# Tuning a nanobody against an acyl-CoA thioesterase

The starting design is a nanobody whose CDR3 loop lies across the β-strands of an acyl-CoA thioesterase from a candidate division Zixibacteria bacterium. All structures and binding effects here come from computation, not measurement.

Target: MYELDINIKLHETDAAGVLFFGNYFKLAHDTYEQYMQSIGFDFRYIIDKASYLILIVHAESDFHKPVYVGDAVRVTMSVEKIRHTSFELVYYVSHKNSQQEGNHFQSLPEGEYNVATVKTVHVVVDKESGKPTSLPDQLKAELEKLIQPA

Starting nanobody: QVQLVESGGGVVQTGDSLMLSCTVSGHTSSTYPTGWFRQTPRKQREFVAAINWSGSSAIYGNSVKGRFTVSRDNAKNMVYLRMNSLKPEDTAVYFCAVKPFSSTLTPYPIAYGYWGQGTQVTVSS

In sequential numbering, binder Phe101 rests on target Glu60, Ser61, Asp62, Thr117 and Lys119, while binder Ile110 meets target Tyr92, Ser94 and Glu112 through Asn114. Binder Ser102 and Thr104 hydrogen-bond to target Glu80, and binder Tyr114 to target Asp62. The framework leans on target Leu108 and Pro109.

## Variant 1

The pair p.Thr28Ile + p.Leu105Pro ranks better than the start and becomes the working design. Neither new residue, in CDR1 and CDR3 respectively, holds a target contact. Binder Phe101 gains target Val118 and the binder's Gly113 backbone bonds to target His64, while binder Thr104 releases Glu80. Proline may stiffen the loop, but its effect is not isolated.

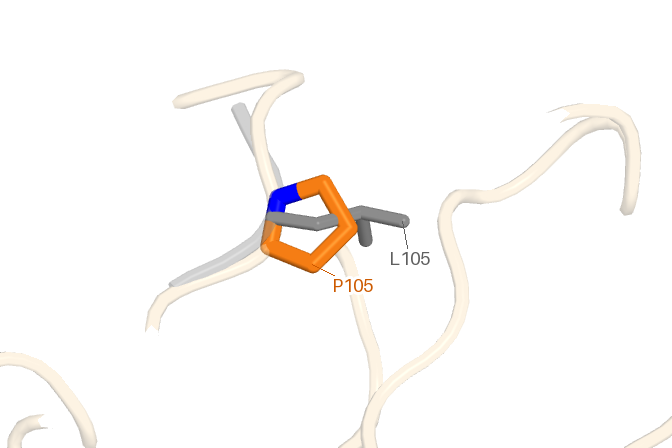
The p.Leu105Pro site, old side chain gray and new orange, with no target residue (otherwise blue) near enough to draw. Each close-up shows one of several predicted models, with close polar atoms joined by dashes; the text counts only contacts that most of the models share.

## Variant 2

With p.Phe101Tyr + p.Thr106Gly, the nanobody is predicted to bind much more weakly and has no reliable pose. Binder Thr106 only grazed target Gln148, so suspicion falls on the hydroxyl added to the closely packed Phe101 ring.

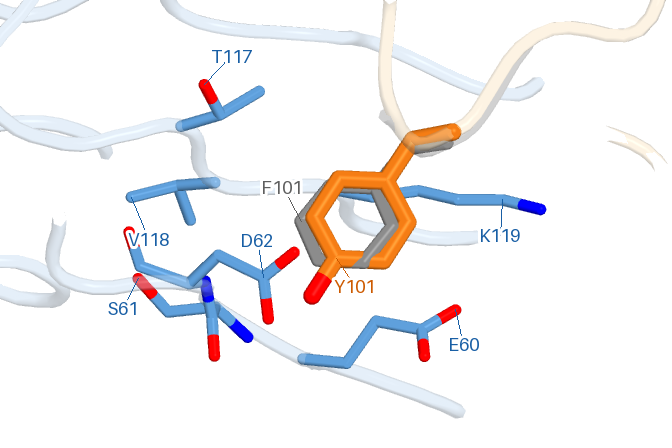
The p.Phe101Tyr site with target Glu60, Asp62, Thr117 and Lys119.

## Variant 3

Combining p.Pro105Ala + p.Tyr112Leu is expected to hurt greatly, leaving the placement uncertain. Binder Pro105 had no steady partner and binder Tyr112 merely brushed target Asn114, so contacts do not explain the loss.

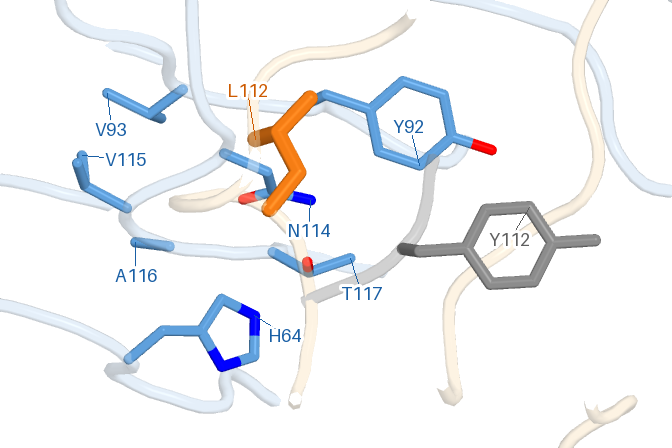
The p.Tyr112Leu mutation laid onto the earlier pose, near target His64, Tyr92 and Asn114.

## Variant 4

The mutations p.Pro33Val + p.Thr104Val are predicted to be tolerated, without gain, and are not kept. Binder Val104 now packs against target Glu80, which also forms a salt bridge with binder Lys99; Val33 in CDR1 makes no steady contact. The contacts gained in variant 1 disappear, perhaps offsetting these additions.

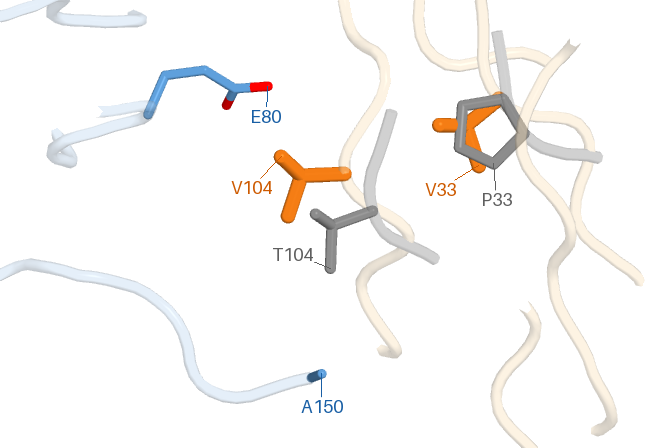
The p.Pro33Val + p.Thr104Val sites with target Glu80 and Ala150.

## Variant 5

For p.Ser102Phe + p.Gly113Ala, the predicted effect is strongly negative, and no dependable complex emerges. Phenylalanine cannot replace the serine's hydrogen bond to target Glu80. Alanine may also disturb the binder backbone where it bonded to target His64.

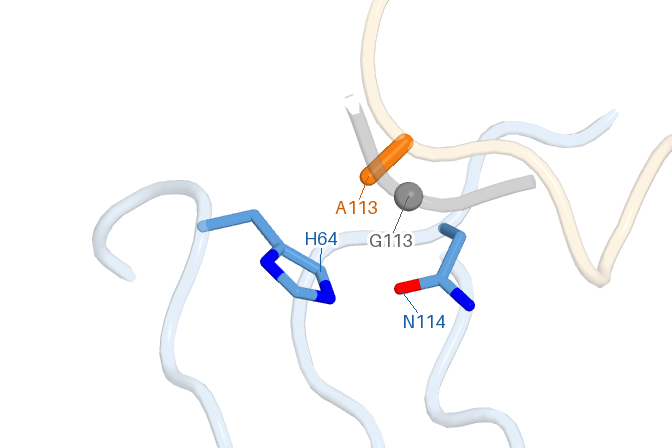
The p.Gly113Ala site beside target His64 and Asn114.

## Variant 6

The combination p.Phe101Leu + p.Pro105Val + p.Ile110Asp ranks far worse and cannot be placed with confidence. Both main packing residues change: leucine lacks phenylalanine's flat face, and aspartate would bring negative charge toward target Glu112. Either could contribute, as could losing the proline.

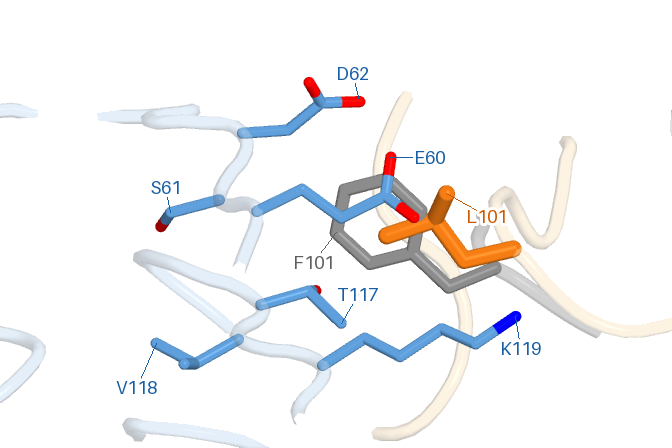
The p.Phe101Leu mutation laid onto the earlier pose, among target Glu60, Asp62 and Thr117.

## Variant 7

Introducing p.Tyr108His + p.Tyr112Phe leaves the ranking about the same, and the working design stands. Binder position 108 still grazes target Gln148, and position 112 still brushes target Asn114. Neither tyrosine hydroxyl appears essential at these marginal contacts.

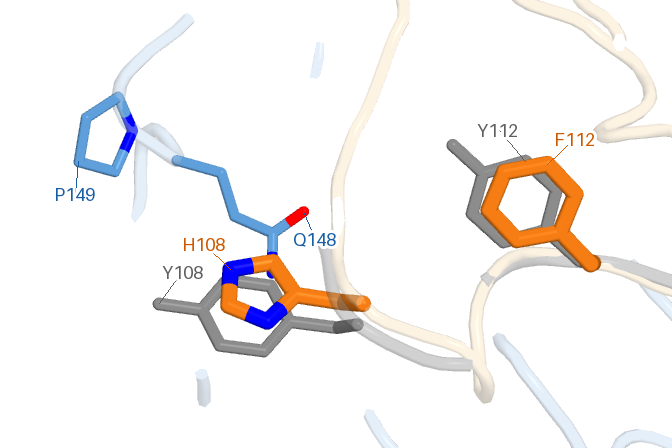
The p.Tyr108His + p.Tyr112Phe sites with target Gln148 and Pro149.

## Variant 8

Together, p.Phe101Trp + p.Gly113Asn are predicted to be very damaging, with no trustworthy pose. Tryptophan may be too large for the site between target Asp62 and Thr117, and asparagine may not suit the backbone shape that glycine allowed beside target His64.

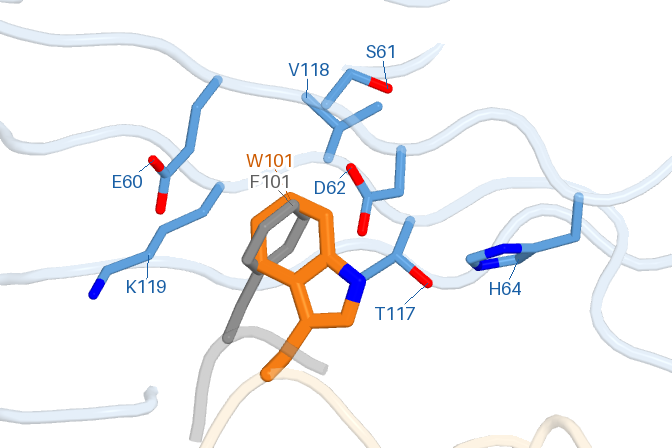
The p.Phe101Trp site with target Asp62, His64, Thr117 and Lys119.

## Variant 9

The pair p.Thr104Asn + p.Thr106Gly is expected to help, and both join the working design. Binder Asn104 lightly touches target Glu80, where threonine had no steady contact, and Gly106 gives up a faint contact with target Gln148. Such small changes explain little; both residues may ease a turn in CDR3.

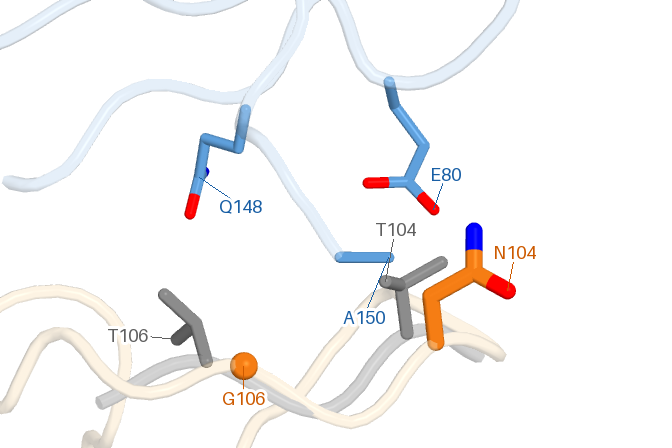
The p.Thr104Asn + p.Thr106Gly sites with target Glu80, Gln148 and Ala150.

## Variant 10

With p.Pro107Tyr + p.Tyr108Trp + p.Gly113Ser, predicted binding is much weaker and the pose unresolved. In the working design, binder Tyr108 now packs against target Met1, Gln148 and Pro149, with binder Pro107 alongside. Larger rings may crowd these chain ends, although replacing Gly113 is again a possible cause.

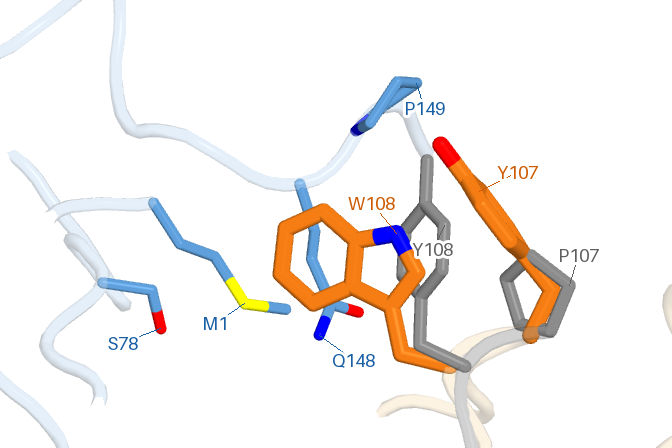
The p.Pro107Tyr + p.Tyr108Trp sites with target Met1, Gln148 and Pro149.

## Variant 11

The variant p.Phe101Tyr + p.Tyr112Phe ranks far worse. Binder Tyr101 keeps the ring's packing and even adds hydrogen bonds to target Ser61 and Asp62, but binder Phe95 loses target Leu108 and binder Ile110 loses target Tyr113. Since p.Tyr112Phe was tolerated in variant 7, Tyr101 is the likelier cause. Its new bonds may not repay the cost of stripping water from the hydroxyl.

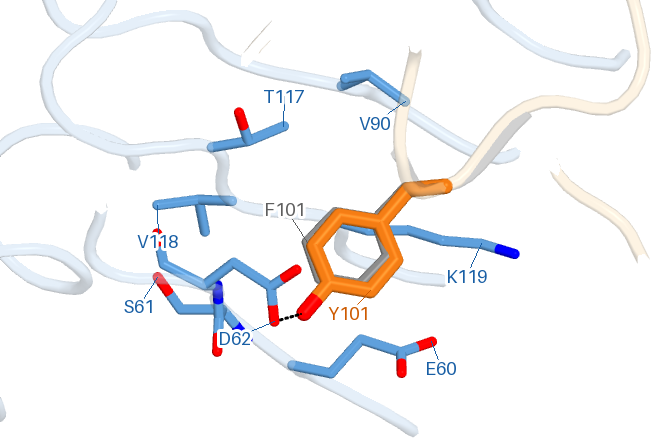
The p.Phe101Tyr site with target Ser61, Asp62, Val90 and Thr117.

## Variant 12

The predicted effect of p.Tyr108Pro + p.Ala111Pro is sharply negative, and the model settles on no clear pose. The binder loses the ring that met the target's chain ends, and two prolines could distort the loop where binder Ala111 sat on target Tyr92.

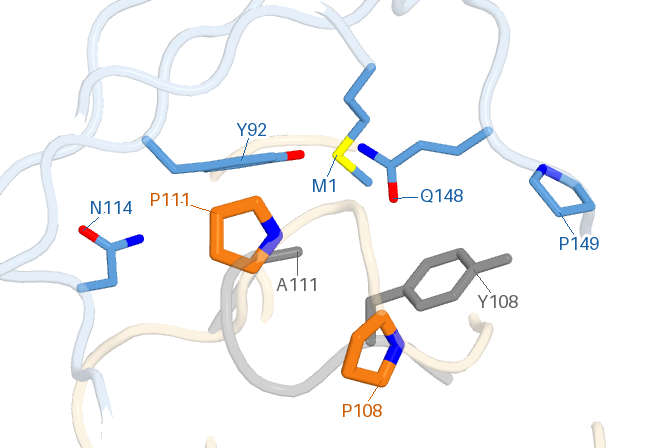
The p.Tyr108Pro + p.Ala111Pro mutations laid onto the earlier pose, near target Met1, Tyr92 and Pro149.

## Variant 13

Making p.Tyr32Phe + p.Phe101Ser + p.Tyr114Met is expected to hurt badly, and the binding geometry becomes uncertain. Serine cannot fill the space of binder Phe101, and methionine lacks the hydroxyl with which binder Tyr114 bonded to target Asp62. Binder Tyr32 only skimmed that aspartate.

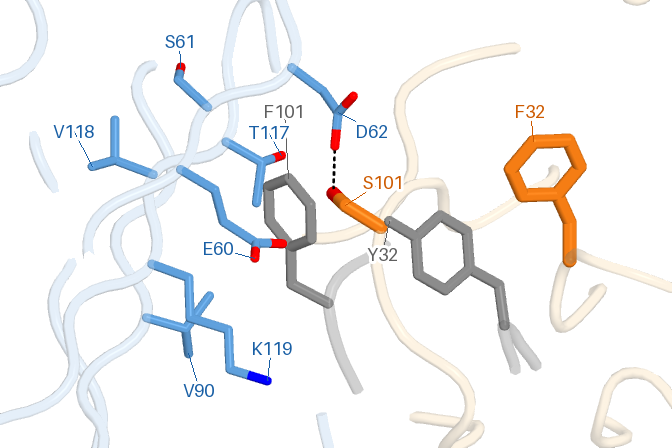
The p.Tyr32Phe + p.Phe101Ser sites with target Glu60, Asp62 and Thr117.

## Variant 14

The set p.Pro100Leu + p.Tyr108Leu + p.Ala111Leu is predicted to be highly damaging, with no reliable placement. Binder Pro100 and Ala111 already fit against target Thr117 and Tyr92 respectively, so leucine may overfill either site. The share owed to position 108 is unknown.

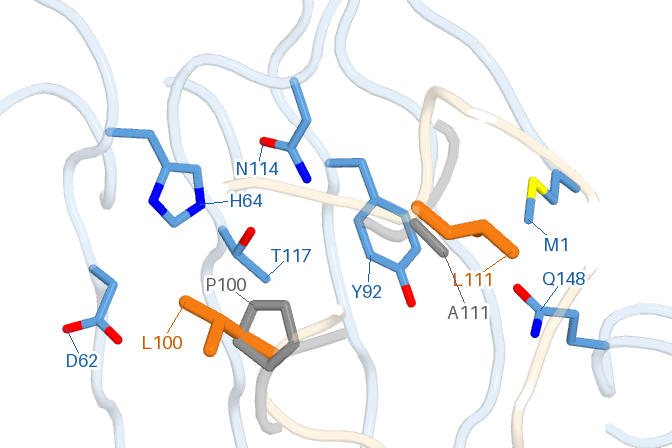
The p.Pro100Leu + p.Ala111Leu sites with target Asp62, Tyr92 and Thr117.

## Variant 15

Pairing p.Tyr32Phe + p.Tyr112Glu ranks far worse and leaves the pose in doubt. The tyrosines' faint contacts with target Asp62 and Asn114 do not account for this. Alongside variants 3 and 7, it suggests that binder position 112 needs an aromatic ring, perhaps to support CDR3.

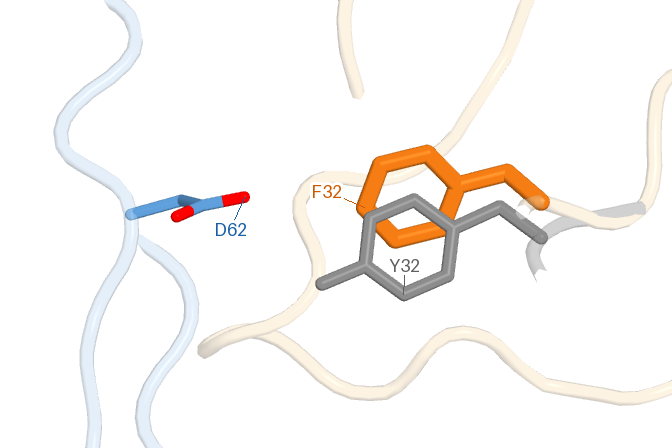
The p.Tyr32Phe mutation laid onto the earlier pose, beside target Asp62.

## Variant 16

Carrying p.Ser102Tyr + p.Ile110Leu, the nanobody is predicted to bind far more weakly, without a convincing pose. Tyrosine is probably too long to reproduce serine's bond to target Glu80, and leucine's different branching may fit poorly against target Tyr92 and Ser94.

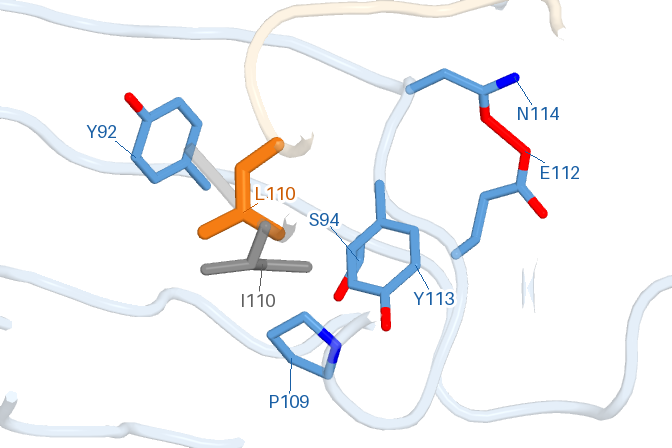
The p.Ile110Leu site with target Tyr92, Ser94, Glu112 and Tyr113.

## Variant 17

The set p.Pro33Val + p.Pro100Val + p.Tyr108Asn is predicted to be advantageous and is kept. Binder Val100 retains target Thr117 and adds Asp62, while binder Asn108 trades the tyrosine's partners for target Ala150. Val33 has no steady contact. The binder's Ser103 backbone gains a bond to target Glu80, though binder Ile110 leaves target Tyr92. Removing prolines may let the loops settle, but no single mutation can take the credit.

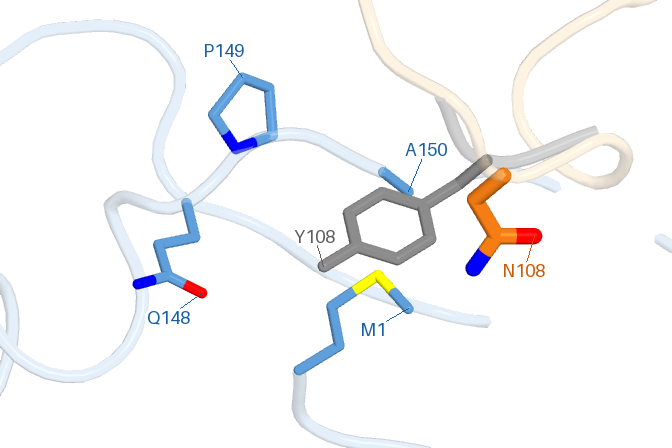
The p.Tyr108Asn site with target Met1, Gln148, Pro149 and Ala150.

## The resulting design

The best design combines variants 1, 9 and 17. It ranks far better than the start, and its interface is predicted with moderate confidence.

Final nanobody: QVQLVESGGGVVQTGDSLMLSCTVSGHISSTYVTGWFRQTPRKQREFVAAINWSGSSAIYGNSVKGRFTVSRDNAKNMVYLRMNSLKPEDTAVYFCAVKVFSSNPGPNPIAYGYWGQGTQVTVSS

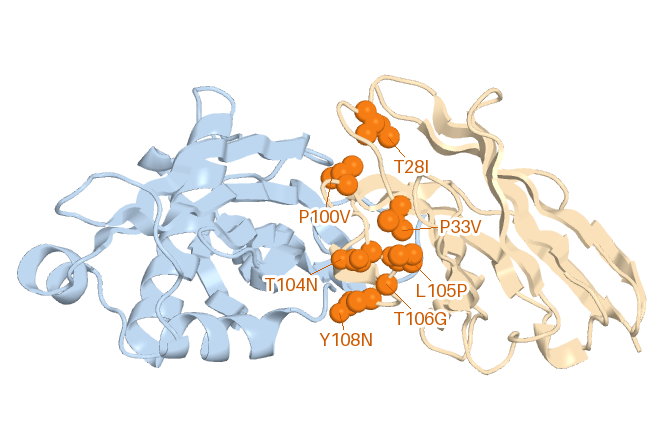
The final complex, target pale blue and binder pale orange, with side chains that differ from the start as orange spheres.

## What this target wants from a binder

The predictions favor phenylalanine at binder position 101, against the target strands bearing Asp62 and Thr117, and isoleucine at 110, beside target Ser94 and Glu112. They also favor a small hydrogen-bonding Ser102 facing target Glu80, and Tyr114 facing target Asp62 and His64. Around these anchors, the binder appears to prefer compact residues at 100 and 111, an aromatic ring at 112 and glycine at 113.

Binder positions 104 to 106 and 108 offer the most room for adjustment. The changes to avoid are replacing Phe101, even with another aromatic residue, adding bulk at 102, 111 or 113, and placing acids at 110 or 112. Because every variant carries several mutations, these preferences remain inferences.